# Binding a helical face of the 3-isopropylmalate dehydratase small subunit

The surface covered by this 81-residue minibinder is mostly helical, with a patch of aromatic and aliphatic side chains bordered by arginines, glutamates and asparagines. It belongs to the small subunit of 3-isopropylmalate dehydratase, an enzyme of leucine biosynthesis. All structures and binding outcomes described here come from computation, and none has been measured.

Target sequence: MPKVHVFGRDHINTDEIIPARHLTTDVEAELAKFAMEDYDKDFVRRVESGDIVVAGADFGCGSSREHAVWALRGAGVGAVIAPNFARIFYRNAINNGFLALECERVTQAFQDGDEADLDLQGGTITNKRTGEALTFVPVPQFALDVQKAGGWLEYMREQEQRNALQEAGA

Starting binder sequence: SEEDELWKELFELVREIYRKVENIENEEDIYKAAEEEAEKYGGRISEEYREEIFEMAELFVDQMILEVERRRRERMRRKNQ

Modelled complex:
């Protein structure tokens, strides 16, 4: 069961998510070692694969930095849930197949370390401690398909590979 | 729904860009081809979503550029071994 890590401050920026001093690489596994370093230096020691980050409004503000999405994904974060996201972070997340879910009251509904049940098809996140279920903005099936592929680029490769095989078989 | 229409229009644009640029290895040529494709699609995209769709398509083009650079670095690493 995924654990929730609560970063309840609004306006957590890309420098806090992945500090600029680490942008000398585009290797996800290397960036992952420093996810959230300038907000919570111990985060990467606590996070487990599939865990959820719950954050305040305007998460991912500041400079456009695709590395922020890579660092979070590489650290094993399965989704970030916040009332809203900085426009550019949200778009980078979608392009990389990383779940950025909009949910109004999420920071009030969870405490750090709570277990959560995330139902992407049903559009809910449930706090296992309290039983409270919150509805996030639904993710269209098309976007879920892109997320399963690992982003638009990977999705397009798979689509074009499938088309090429069908044409060859004809 | 309106969000479903946004995603459909974005998918169509991204697909056409991908097909146009997937085998281009020159960064400037990728940008030029992507701009030409986006211009052809501009009138087909719902006006209320056009800015957002183009901004997301630009991020996709940036990913294509990074992928080309990654392939180039891999080829150079192999030559130097």
């Amino acid at each position: 069961m995924p654990k929730v890590h609560v970063f309840g401050r609004d306006h957590i920026n890309t420098d806090e998510i992945i500090p600029a001093r680490h942008l000398t690489t585009d290797v996800e596994a290397e960036l992952a070692k420093f996810a959230m370093e300038d907000y919570d230096k111990d985060f990467v020691r606590r996070v487990e694969s599939g865990d959820i980050v719950v954050a305040g409004a305007d998460f991912g503000c500041g400079s456009s930095r695709e590395h922020a999405v890579w660092a979070l994904r590489g650290a094993g974060v399965g989704a970030v849930i916040a009332p809203n996201f900085a426009r550019i972070f949200y778009r980078n997340a979608i392009n990389n197949g990383f779940l950025a879910l909009e949910c109004e009251r999420v920071t009030q509904a969870f405490q750090d370390g709570d277990e959560a049940d995330l139902d992407l098809q049903g559009g809910t996140i449930t706090n296992k401690r309290t039983g409270e279920a919150l509805t996030f903005v639904p993710v269209p099936q098309f976007a879920l398909d892109v997320q399963k592929a690992g982003g638009w680029l990977e999705y397009m490769r798979e689509q074009e590979q499938r088309n090429a095989l069908q044409e060859a078989g004809a | 729904s309106e969000e479903d229409e946004l995603w459909k229009e974005l998918f169509e644009l991204v697909r056409e860009i991908y097909r146009k640029v997937e085998n281009i290895e020159n960064e400037e040529d990728i940008y030029k081809a992507a701009e030409e494709e986006a211009e052809k699609y501009g009138g087909r995209i719902s006006e209320e979503y056009r800015e957002e769709i183009f901004e997301m398509a630009e991020l996709f083009v940036d990913q294509m550029i990074l992928e080309v650079e990654r392939r180039r670095r891999e080829r150079m690493r192999r030559k130097n071994q």

The binder's first helix lies across the target's Phe142, Trp152 and Met156 and reaches Glu160. Its third helix runs from the target's Arg87 and Arg91 past Asn95 toward Trp70, also touching Trp152 and Leu153. Each design makes one or two swaps in the best design so far and is compared with it.

## The third helix, from Arg91 to Trp70

The first swap is M56I, where the binder's methionine rests against the target's Arg91 and Ile94. Predicted affinity is essentially unchanged, and the starting design stays. Isoleucine keeps both contacts, suggesting that a branched hydrophobic side chain serves about as well as a flexible one, although salt bridges to the target's Arg87 and Asp26 lapse elsewhere.

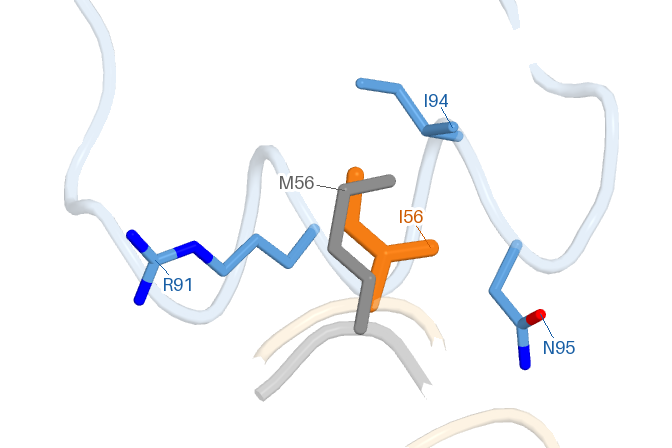
M56I beside the target's Arg91, Ile94 and Asn95, with the old side chain gray, the new one orange and target residues blue. Each close-up shows one of several predicted models, with close polar atoms joined by dashes; only those that persist from model to model count as bonds in the text.

Q63S/L66R alters a glutamine that hydrogen-bonds to the target's Glu66, Asn96 and Asn95 backbone, and a leucine lying against its Trp70. Predicted affinity increases, making this the best design so far. The binder's Ser63 hydrogen-bonds to Asn95, while its Arg66 keeps the Trp70 contact and forms a salt bridge with the target's Glu66. Arginine plausibly suits a site with an aromatic ring beside an acid, but the two swaps' contributions cannot be separated.

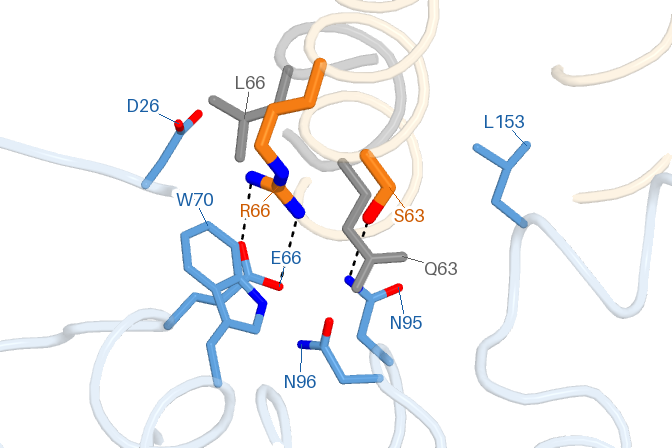
Q63S/L66R with the target's Glu66, Trp70, Asn95 and Asn96.

E55Q removes the charge from a binder glutamate that now simply leans on the target's Arg91. Predicted affinity holds steady, and the swap is dropped. Glutamine makes the same contact, so the charge appears to add little here.

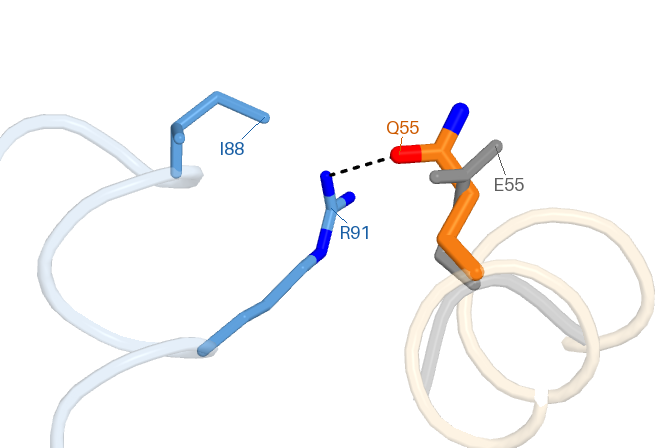
E55Q near the target's Ile88 and Arg91.

E55D shortens that same glutamate beside the target's Arg91. The result is a comparable predicted binder, so Glu55 stays. Aspartate touches Arg91 and adds a salt bridge to it, a reminder that an extra ion pair need not raise predicted affinity.

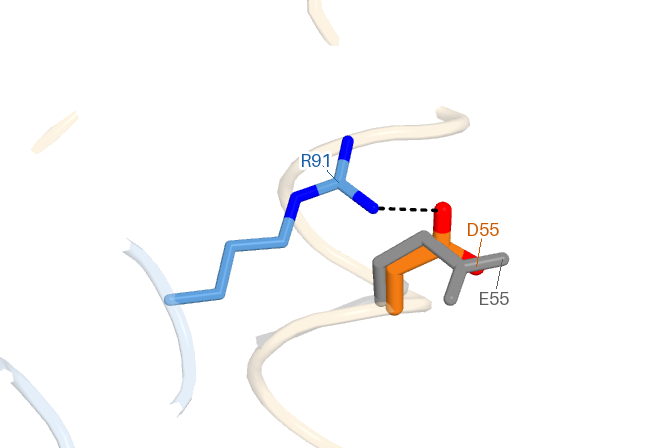
E55D next to the target's Arg91.

## The Trp152 patch and its charged borders

In the first helix, E3M/V14N replaces a glutamate that grazes the target's Pro140 and a valine that sits against its Trp152 and Met156. This is a better predicted binder, and both swaps are carried forward. Met3 and Asn14 only brush those same partners, so their own contacts do not explain the gain. Nearby, the binder's Trp7 regains Ala143 and Trp152, and its Phe11 also settles against Trp152, which may reflect a better-seated helix.

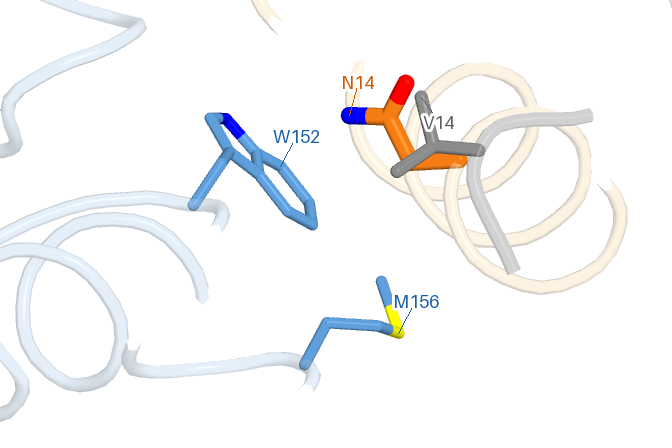
V14N facing the target's Trp152 and Met156.

R19L/R66Y exchanges two binder arginines: Arg19, which lies against and pairs with the target's Glu160, and Arg66, which meets the target's Glu66 and Trp70. Predicted affinity decreases, and the arginines stay. Leu19 still touches Glu160, while Tyr66 leaves its predecessor's partners for the target's Asp26. Both salt bridges are gone, and either loss could be responsible.

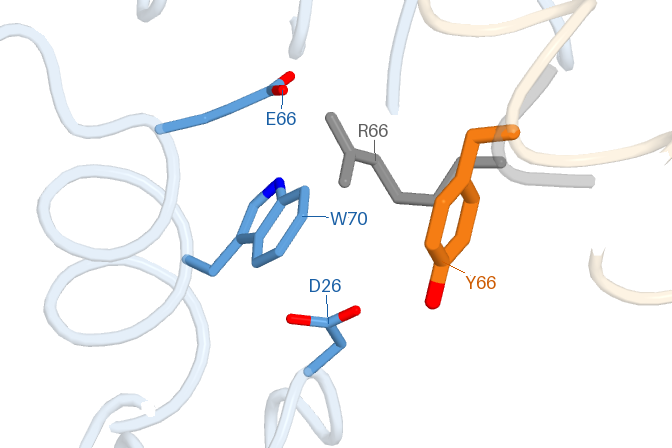
R66Y among the target's Asp26, Glu66 and Trp70.

L10F/F11V changes a leucine touching the target's Trp152 and a phenylalanine nestled among its Phe142, Trp152, Tyr155 and Met156. The design is a much poorer predicted binder and is set aside. Phe10 and Val11 each reach only Trp152. Valine is probably too short to span the patch, and a ring one position earlier does not recover the missing contacts, though neither swap is tested alone.

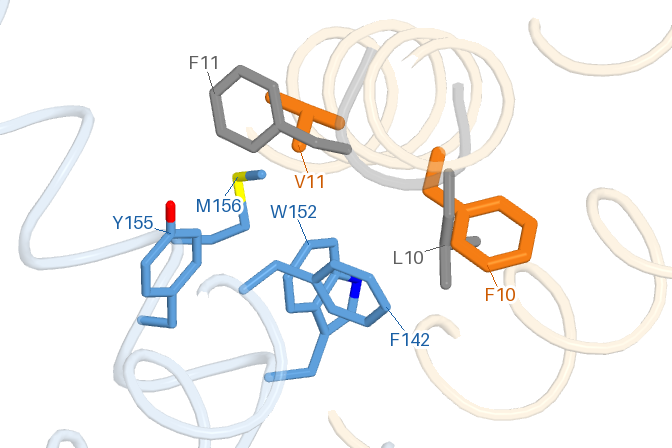
L10F/F11V against the target's Phe142, Trp152, Tyr155 and Met156.

R19S changes only the binder arginine paired with the target's Glu160. Predicted affinity decreases, so Arg19 is retained. Serine makes no lasting contact with the target. This single swap points to the value of a long, positive side chain here, although it removes reach and charge together.

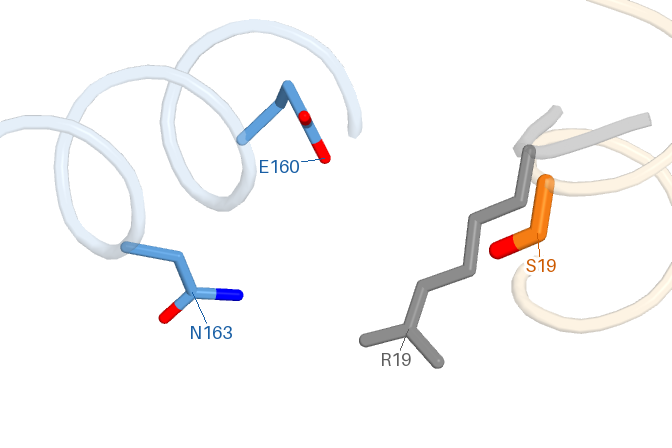
R19S near the target's Glu160 and Asn163.

## Along the Arg91 and Asn95 side

E52K/R66W reverses the charge of a binder glutamate bridging the target's Arg87 and Arg91, and replaces the arginine that meets the target's Glu66 and Trp70. Predicted affinity decreases sharply, and neither swap is kept. Lys52 hardly reaches Arg91, while Trp66 lies against the target's His67 and Trp70 with no salt bridge. Placing a positive charge beside arginines and removing one beside a glutamate may both be costly.

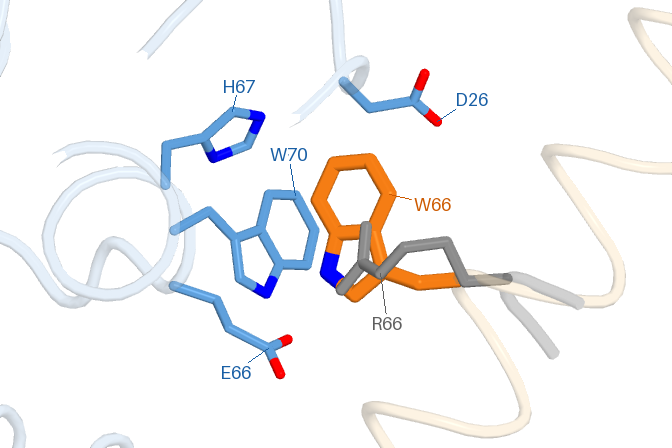
R66W with the target's Glu66, His67 and Trp70.

E55Y/F60V involves a glutamate, by now salt-bridged to the target's Arg91, and a phenylalanine set against its Trp152, Leu153 and Met156. A far poorer predicted binder results, and it is discarded. The complex cannot be modelled with confidence, so no new contacts can be assigned. Since position 55 accepted milder swaps, losing the Phe60 ring is the likelier cause, but a bulky tyrosine could also interfere.

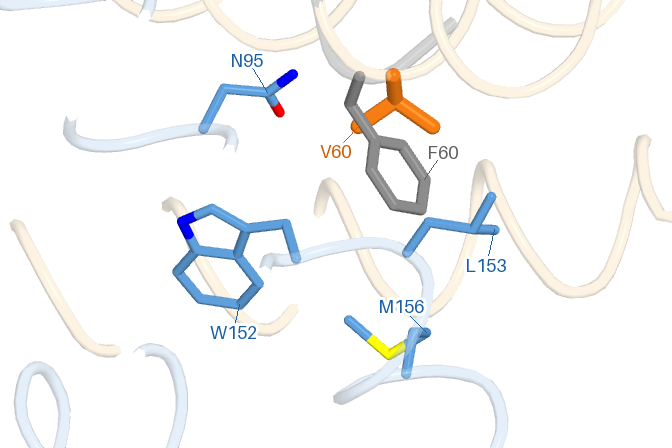
F60V, laid onto the earlier design's pose, beside the target's Trp152, Leu153 and Met156.

R19M/L59E replaces the arginine paired with the target's Glu160 and a leucine tucked among its Ile88, Arg91, Asn92 and Asn95, with a backbone hydrogen bond to the last. Here predicted affinity decreases greatly, leaving the best design so far in place. Met19 touches Glu160 without pairing, and Glu59 retains only its packing on Arg91 and Asn95. A charge probably fits poorly where leucine met Ile88, compounding the loss of Arg19. A new salt bridge from the binder's Arg15 to Glu160 does not make up the difference.

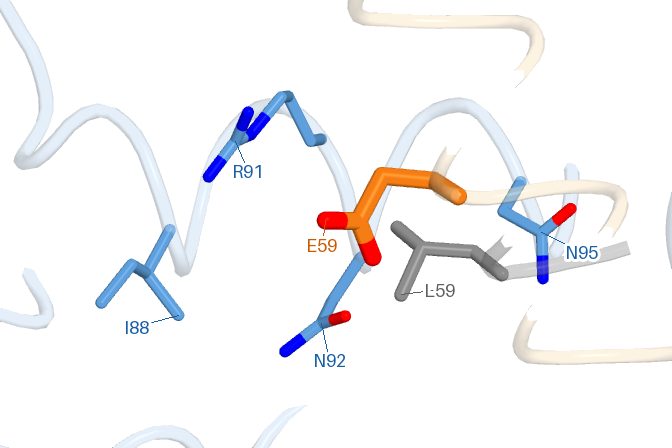
L59E among the target's Ile88, Arg91, Asn92 and Asn95.

## Around Phe142 and Trp152

W7F changes the binder tryptophan that contacts the target's Ile94, Phe142, Ala143 and Trp152. Predicted affinity increases, and this becomes the best design so far. Phenylalanine keeps the same partners, so the contacts alone give no reason for the gain. A smaller, wholly nonpolar ring may simply fit this hydrophobic site more comfortably.

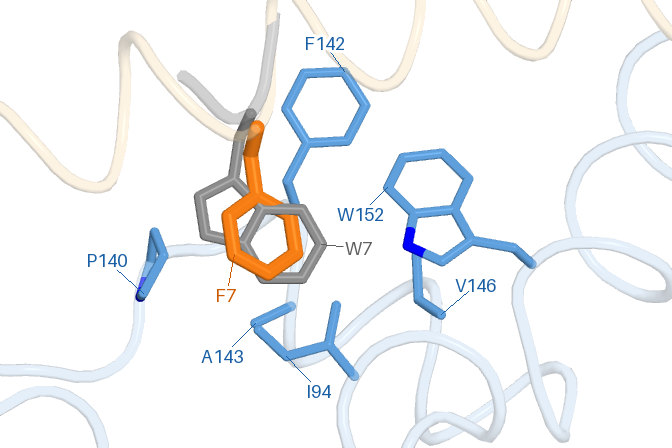
W7F surrounded by the target's Ile94, Phe142, Ala143 and Trp152.

E5R/K8R alters a glutamate with no persistent target contact and a lysine resting on the target's Phe142. There is little change in predicted affinity, and the swaps are not adopted. Arg5 also stays clear of the target, and Arg8 only skims Phe142, suggesting that both positions are peripheral.

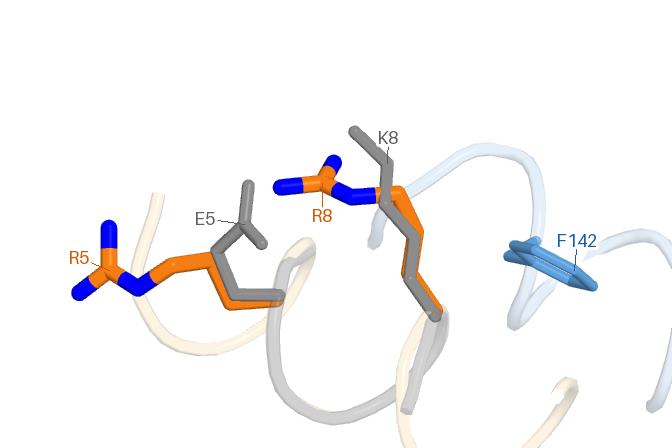
E5R/K8R with the target's Phe142.

F11Q/E52L replaces the phenylalanine spanning the target's Phe142, Trp152, Tyr155 and Met156, along with the glutamate bridging its Arg87 and Arg91. This makes a poorer predicted binder, and the pair is dropped. Gln11 touches Trp152 and hydrogen-bonds to Tyr155 but gives up Phe142 and Met156, while Leu52 lies against Arg91 without a charge. The hydrogen bond seems too little to offset the combined loss of aromatic packing and ion pairs.

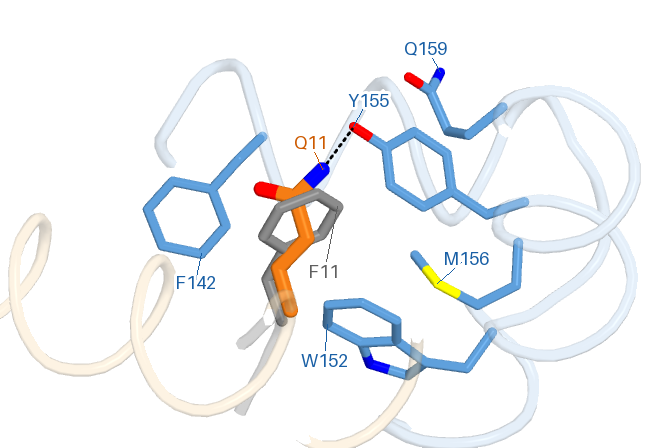
F11Q amid the target's Phe142, Trp152, Tyr155 and Met156.

M56P/F60L changes the methionine on the target's Arg91 and Ile94 and the phenylalanine on its Trp152, Leu153 and Met156. Predicted affinity decreases steeply, and the design is not kept. No reliable bound arrangement emerges. Proline may distort the third helix, and leucine may underfill the space left by the ring, but their effects cannot be told apart.

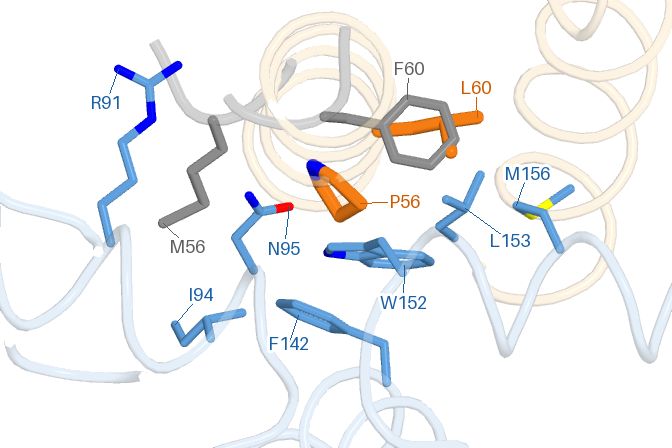
M56P/F60L with the target's Arg91, Ile94, Trp152, Leu153 and Met156.

## The interface as a whole

The best design overall carries E3M/W7F/V14N/Q63S/L66R. It is a far better predicted binder than the start, and its interface is modelled with confidence.

Final binder sequence: SEMDELFKELFELNREIYRKVENIENEEDIYKAAEEEAEKYGGRISEEYREEIFEMAELFVDSMIREVERRRRERMRRKNQ

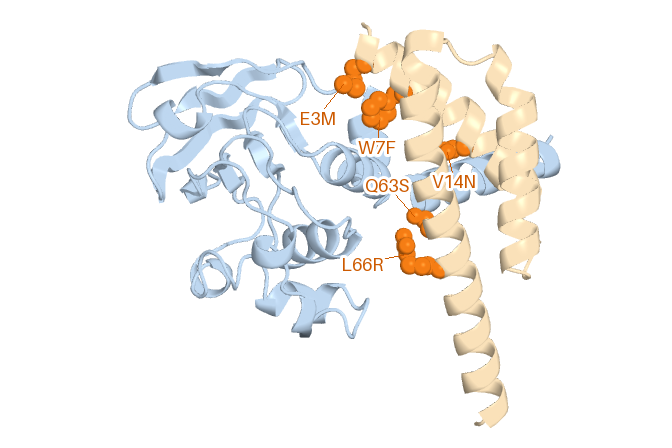
The final complex, with the target pale blue, the binder pale orange and side chains that differ from the start as orange spheres.

The predictions favor a hydrophobic center around the target's Trp152, with phenylalanines at binder positions 7, 11 and 60 and Leu59 toward the target's Ile88. Only the preference at position 7 rests on a single swap, and the others are inferred from pairs. The binder's Tyr18, lying across the target's Leu153, Met156, Arg157 and Glu160, also contributes contacts but is never varied.

At the borders, the predictions favor complementary charge: binder Arg19 facing Glu160, binder Glu52 facing Arg87 and Arg91, and binder Arg66 facing the target's Glu66 and Trp70, accompanied by a small polar Ser63. Met3 and Asn14 are favored together, for unclear reasons. Positions 5, 8, 55 and 56 tolerate the milder swaps tried. The changes to avoid, judging by the poorer predicted binders, are shrinking the rings at 11 or 60, putting a charge at 59 or a proline at 56, and removing or reversing the charges at 19, 52 and 66.